Mutating a minibinder against an FMN reductase-like protein

The target was the NADPH-dependent FMN reductase-like domain-containing protein from Bacillales.

Target sequence: MSENKLTITAICGSLREGSFNRRVLKAMEELAPKHWEIHHVDISAIPLYNSDIESHGDPQSVVELKESIRTADGVLIVTPEYNMGIPGVLKNALDWASRPARSSVLIQKPFAIAGATPGSGGTAQSQAQVRQTLLAMNAYTMPGPKVLIGSVHEKLNETTGELVDEATLRHLEKFLIAFEQWILIFKQS

Starting binder sequence: MEDLSEAIEAIVQRHARYIELVVAFAKEYDIDEDTLDEYIQQLLHRLREEIREEKLEHQRRALSQ

Folding the sequences together gives this model.
Amino acid sequence: MSENKLTITAICGSLREGSFNRRVLKAMEELAPKHWEIHHVDISAIPLYNSDIESHGDPQSVVELKESIRTADGVLIVTPEYNMGIPGVLKNALDWASRPARSSVLIQKPFAIAGATPGSGGTAQSQAQVRQTLLAMNAYTMPGPKVLIGSVHEKLNETTGELVDEATLRHLEKFLIAFEQWILIFKQS
Amino acid sequence: MEDLSEAIEAIVQRHARYIELVVAFAKEYDIDEDTLDEYIQQLLHRLREEIREEKLEHQRRALSQ
Repeated sequence: MSENKLTITAICGSLREGSFNRRVLKAMEELAPKHWEIHHVDISAIPLYNSDIESHGDPQSVVELKESIRTADGVLIVTPEYNMGIPGVLKNALDWASRPARSSVLIQKPFAIAGATPGSGGTAQSQAQVRQTLLAMNAYTMPGPKVLIGSVHEKLNETTGELVDEATLRHLEKFLIAFEQWILIFKQS
Repeated sequence: MEDLSEAIEAIVQRHARYIELVVAFAKEYDIDEDTLDEYIQQLLHRLREEIREEKLEHQRRALSQ
């Protein structure tokens, strides 16, 4: 077995089954090094952040989100772009995970961000907003290589829905290798 | 400025170490200059904001004594 297991928390910013970003995350999971253990977090059950709710204790879905991030060596986010921005459900999950602000599970946690869209922009603006959010929370987001998958519908197998574009798959592999090296920088500290 | 000075020093040292790591990583993975510059600008902005937050917290604690 791999002697240096890495635990990765994966968060998809799209809730719908069959979303392009879930298919990209699936492809990343298949391309990931064998010693990665990937834990998917379901953000659909997380209520809208509300300090009144927080004052009575974190909802179970938030406890699970925070614990997954806390125990992970790194967090991988694959996000769509809604109205040139971060999806509300994803922002909400990050807002909860950032609490309490001075002791959050996000502090100094390695992150990487990828995204896919049928349009040409590849979710660049959503990713910029995620990056800004994570920097404000003192997370350590990998500066690159970037994964900005445009025209994603043209890169899927029409029958299986799997991501099959070879150039995109090669780029994803490079991205994942870089992310492992990013994580390892902070594990040595 | 005993506690405040030490807190600011820790913030600055952490950011400096992180910036060094970002630059080294960018060189190894041939990350383009515009991407790196944008990231460094965001880090410098965050550093300034974190120092500001620390000064405000220090003032708040002093007033509550």

All structures and binding outcomes here were computed, and none was measured.

1. Y39F+E50P was expected to be a much weaker binder than the starting design, which remained the baseline. On binder helix 2, Y39 had rested against target R131 and P143 and hydrogen-bonded to the target backbone at T141, while E50 only grazed target N138. The mutant could not be placed reliably on the target. Phenylalanine lacks the hydroxyl for that bond and proline tends to break helices, so either mutation could have been responsible.

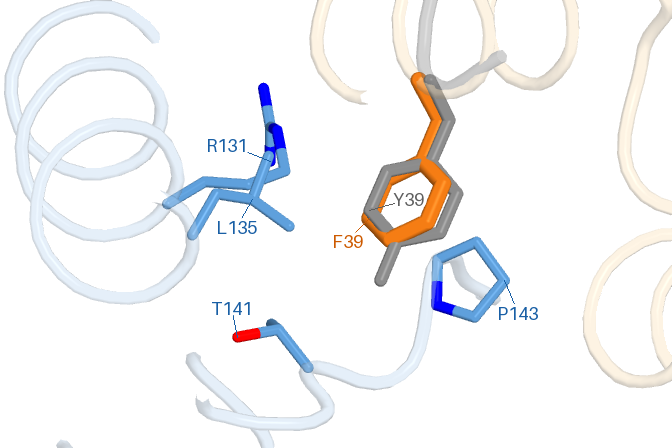
Binder mutation Y39F, with the old side chain in gray, the new one in orange, and target R131, L135, T141 and P143 in blue. Each close-up shows one of several predicted models, with close polar atoms joined by dashes; only those that persist from model to model count as bonds in the text.

2. For R14N+T35Y, expected binding was about the same, and the baseline stayed. On binder helix 2, T35 had leaned on target K146. The larger tyrosine also reached target R131 and the P143 backbone, hydrogen-bonding to both. On helix 1, N14 skimmed target Q108 and Y140 much as R14 had. The added contacts brought no predicted gain in this pairing.

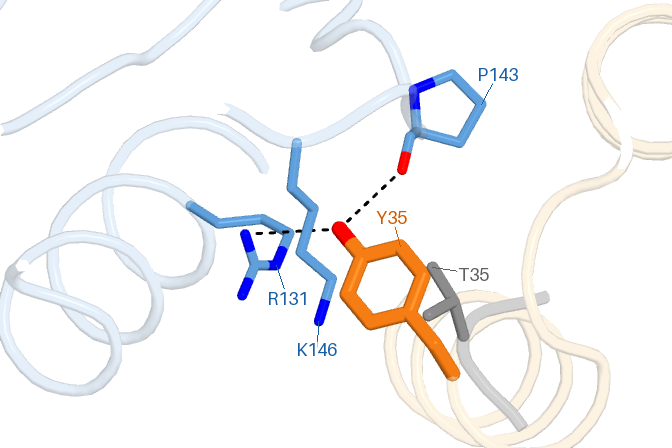
Binder mutation T35Y with target R131, P143 and K146.

3. F25E+E50V gave what was expected to be a far weaker binder and was dropped. On binder helix 1, F25 had nestled among target M142, P143, A178, Q181, W182 and I185, whereas the mutant had no dependable bound arrangement. Putting a carboxylate into that largely nonpolar patch was the likely cost, although E50V was not tested separately.

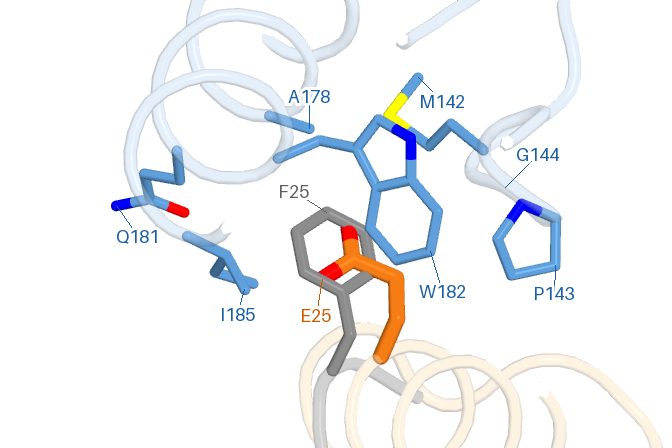
Binder mutation F25E among target M142, P143, A178, W182 and I185.

4. L21K+Q42G was expected to be a stronger binder and became the baseline. On binder helix 1, K21 lay against target I185 and F186 as leucine had, plausibly because lysine's long carbon chain can cover a nonpolar surface while its charge stays in water. On helix 2, G42 kept only a trace of glutamine's contact with target L135. Binder V22 also lost contact with target P143. These contacts did not explain the gain, and neither mutation could be credited alone.

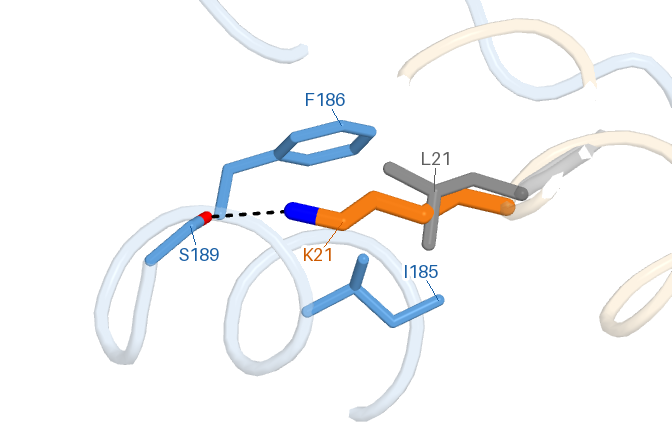
Binder mutation L21K beside target I185, F186 and S189.

5. With R17P+Y39L, the design was expected to be a much weaker binder than the new baseline, so neither mutation was kept. Binder L39 touched target L135 and P143 but lost tyrosine's hydrogen bond to the T141 backbone, which binder Y18 picked up instead. Binder position 17 had no lasting target contact before or after, though proline may have distorted helix 1.

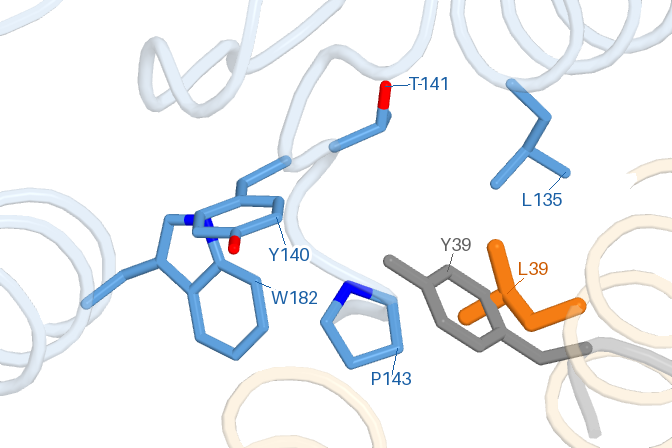
Binder mutation Y39L with target L135, Y140, T141, P143 and W182.

6. A weaker binder was expected from Y18F+F25Y, and the baseline held. On binder helix 1, F18 retained tyrosine's contacts with target Y140, W182 and F186. Binder Y25 gained a hydrogen bond to the target backbone at G144 but no longer met A178. Burying the new hydroxyl may have cost more than its bond returned, or the hydroxyl removed from Y18 may have mattered.

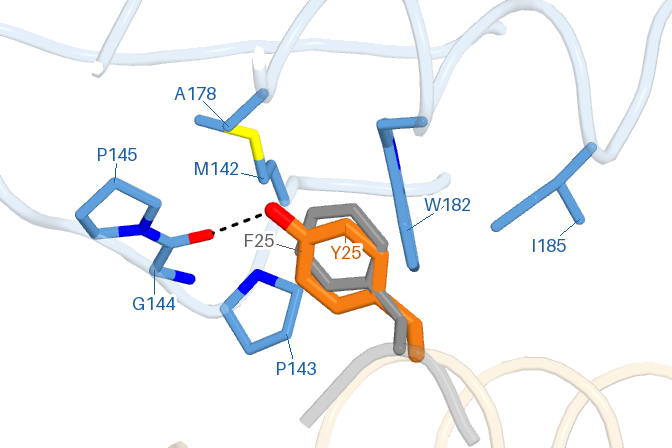
Binder mutation F25Y among target M142, P143, G144, A178 and W182.

7. L43I was expected to be neither a stronger nor a weaker binder and was not retained. Both side chains only brushed target L135 from binder helix 2, which suggested a peripheral site tolerant of either shape. Elsewhere, binder R17 gained contact with target F186 while binder Y18 lost it.

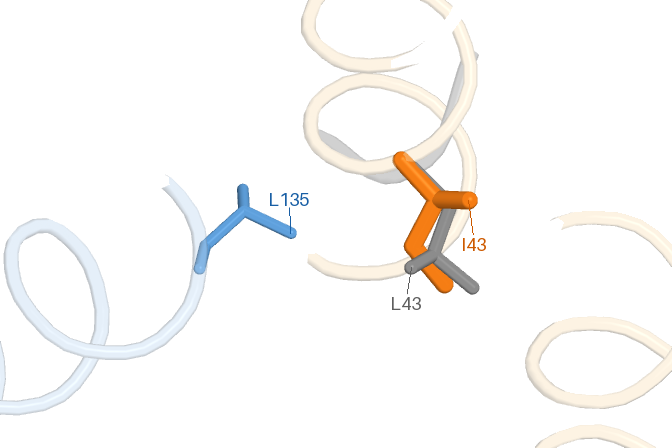
Binder mutation L43I next to target L135.

8. The R14K+Y18K mutant, expected to be a far weaker binder, was discarded. The ring of binder Y18 had sat against target Y140, W182 and F186, but K18 merely grazed I185. Binder K14 lost arginine's light contacts, and the whole binder shifted on the target. Losing a ring from that aromatic cluster was the likelier cause, though the mutations were not separated.

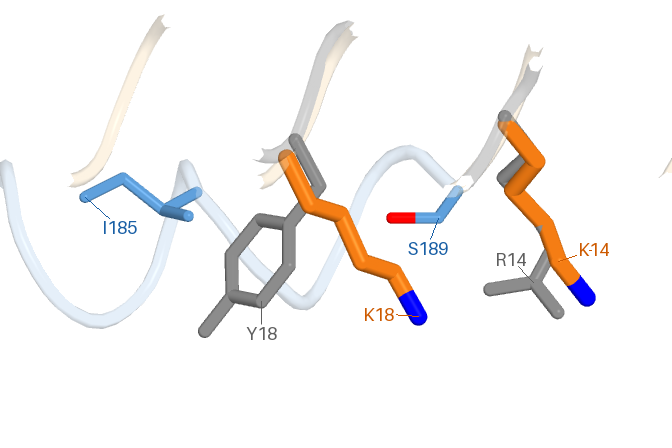
Binder mutations R14K+Y18K near target I185 and S189, with the old binder overlaid on the new pose.

9. R46M+E50M was expected to be a much weaker binder, leaving the baseline in place. In that baseline, R46 and E50 on binder helix 2 both hydrogen-bonded to target N138. M46 preserved the packing against target L135 and A136, but both bonds disappeared, as did the salt bridge from binder E54 to target R102. Depriving N138 of its polar partners probably contributed.

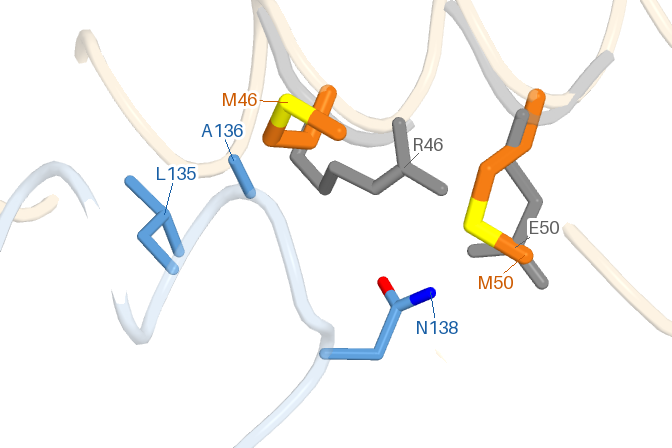
Binder mutations R46M+E50M with target L135, A136 and N138.

10. E54M left expected binding essentially unchanged and was not adopted. On binder helix 2, methionine gave up the salt bridge to target R102 and found no stable contact in its place. The bridge therefore seemed dispensable, as ion pairs exposed to water often are, and its loss was unlikely to explain mutant 9.

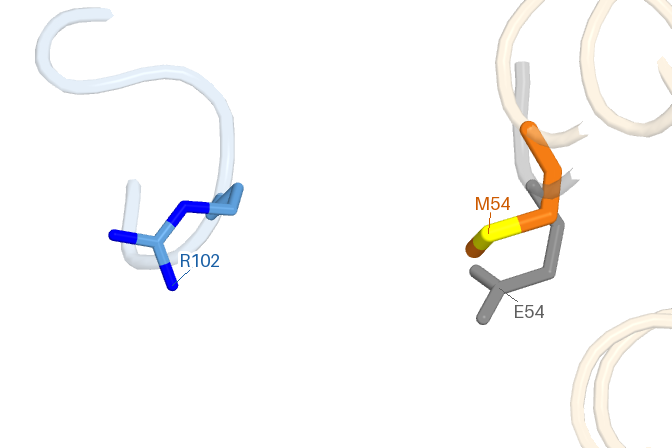
Binder mutation E54M with target R102.

11. Y39L alone was expected to be a far weaker binder and was rejected. Binder L39 still met target P143 but neither touched T141 nor bonded to its backbone. Binder Y18 again took up that bond, and binder D32 paired with target K146, without making up the loss. The proline in mutant 5 was thus unnecessary for a large drop, and this target loop appeared to favor tyrosine's reach, ring or hydroxyl.

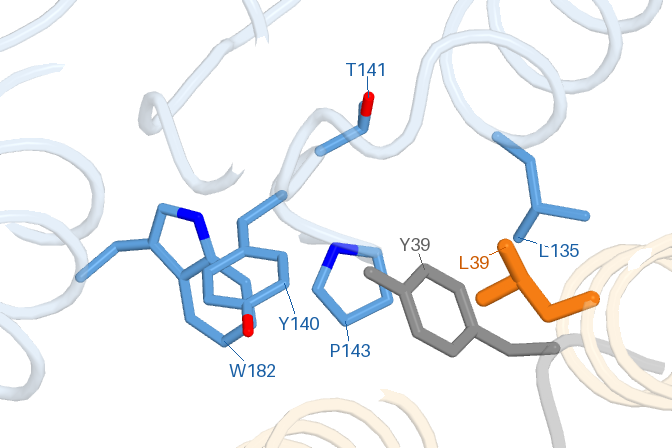
Binder mutation Y39L near target L135, Y140, T141, P143 and W182.

12. With Y29Q, the design was expected to be a stronger binder, and the mutation joined L21K+Q42G in the baseline. On binder helix 1, Y29 had lain against target A178 and Q181. Glutamine kept the A178 contact and hydrogen-bonded to Q181, so a flexible amide apparently suited this partly polar stretch of target helix better than a bulky ring.

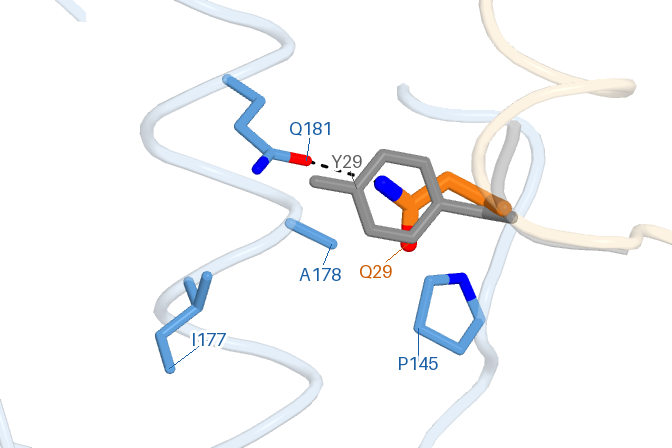
Binder mutation Y29Q with target P145, I177, A178 and Q181.

13. M1S+L43V was expected to bind about as well as the updated baseline, which was kept. Binder position 1 had no persistent target contact as either residue, and V43 touched target L135 as lightly as leucine had. As with L43I, the exact shape of this nonpolar side chain seemed unimportant.

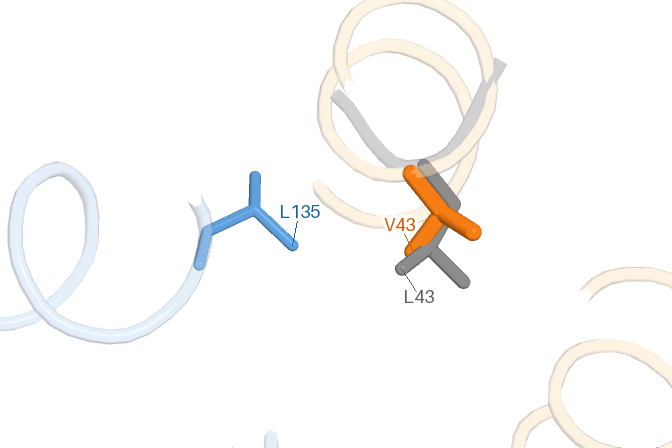
Binder mutation L43V beside target L135.

14. R14F+E54Y was expected to be a weaker binder and was set aside. Binder F14 settled more closely on target Q108 and Y140 than arginine had, while Y54 lost the bridge to target R102 and binder R46 slipped off target A136. Since E54M had removed the bridge harmlessly, a poor fit of either new ring or the disturbance of R46 seemed a likelier cause.

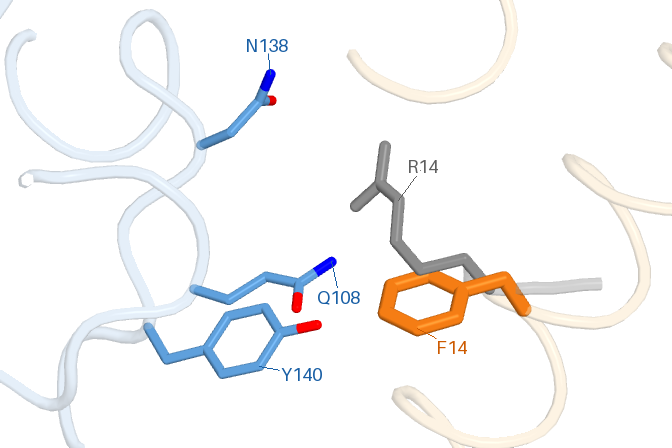
Binder mutation R14F with target Q108, N138 and Y140.

15. For R46L, the expectation was a weaker binder, so arginine stayed. Binder L46 kept contact with target L135 but lost A136 and the hydrogen bond to N138, and the binder's E54 salt bridge also opened. This site appeared to need a long side chain with a polar tip. The drop was smaller than in mutant 9, which had used methionine here and also replaced E50.

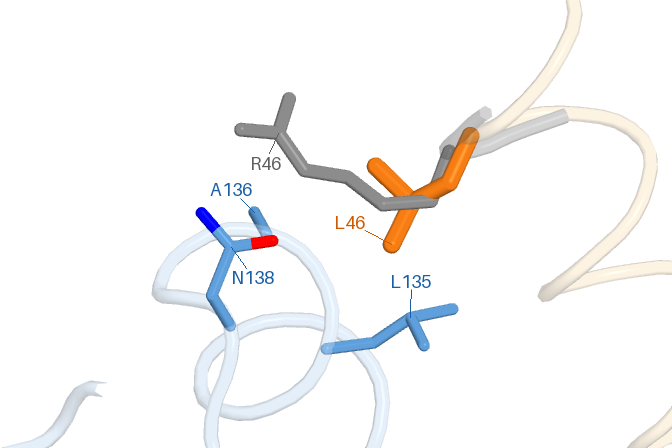
Binder mutation R46L with target L135, A136 and N138.

16. A7E+D37R was expected to be a comparable binder and was not carried forward. Neither position 7 on binder helix 1 nor position 37 on helix 2 engaged the target steadily before or after, which probably explained why the charge changes mattered little.

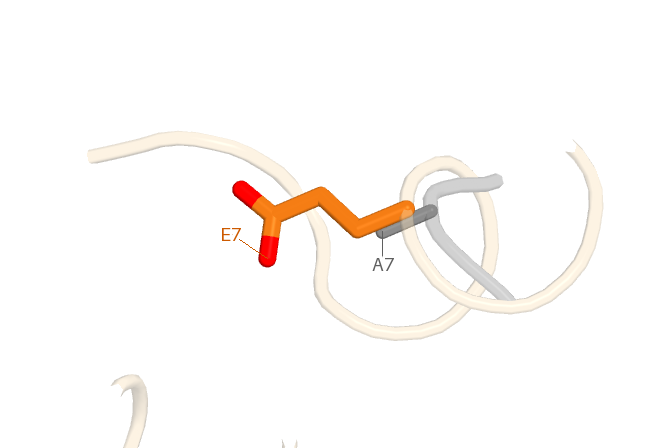
Binder mutation A7E, with no target residue near enough to be drawn.

The best design overall was L21K+Y29Q+Q42G, which was expected to be a much stronger binder than the starting design and had a confidently predicted interface.

Final binder sequence: MEDLSEAIEAIVQRHARYIEKVVAFAKEQDIDEDTLDEYIQGLLHRLREEIREEKLEHQRRALSQ

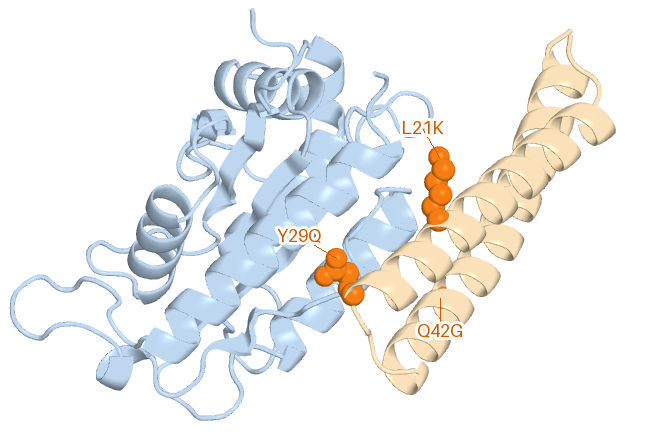
The final complex, with the target in pale blue, the binder in pale orange and the side chains that differ from the start as orange spheres.

The predictions favored a binder with aromatic residues at the center of its interface: Y18 against target Y140, W182 and F186, F25 in the nonpolar patch around target M142, P143 and W182, and Y39 lying on target P143 while bonding to the T141 backbone. Around these, they favored side chains that both packed and hydrogen-bonded, with Q29 facing target A178 and Q181, and R46 reaching across target L135 and A136 to N138. Binder K21 and G42 were favored together, though their separate effects remained unknown.

Binder positions 1, 7, 37 and 43 tolerated the substitutions tried, and the E54 salt bridge appeared optional. The predictions argued against leucine at binder position 39 or 46. Less directly, from paired mutations, they also argued against a charge at 18 or 25, proline within either helix, and removing the polar groups at 46 and 50 together.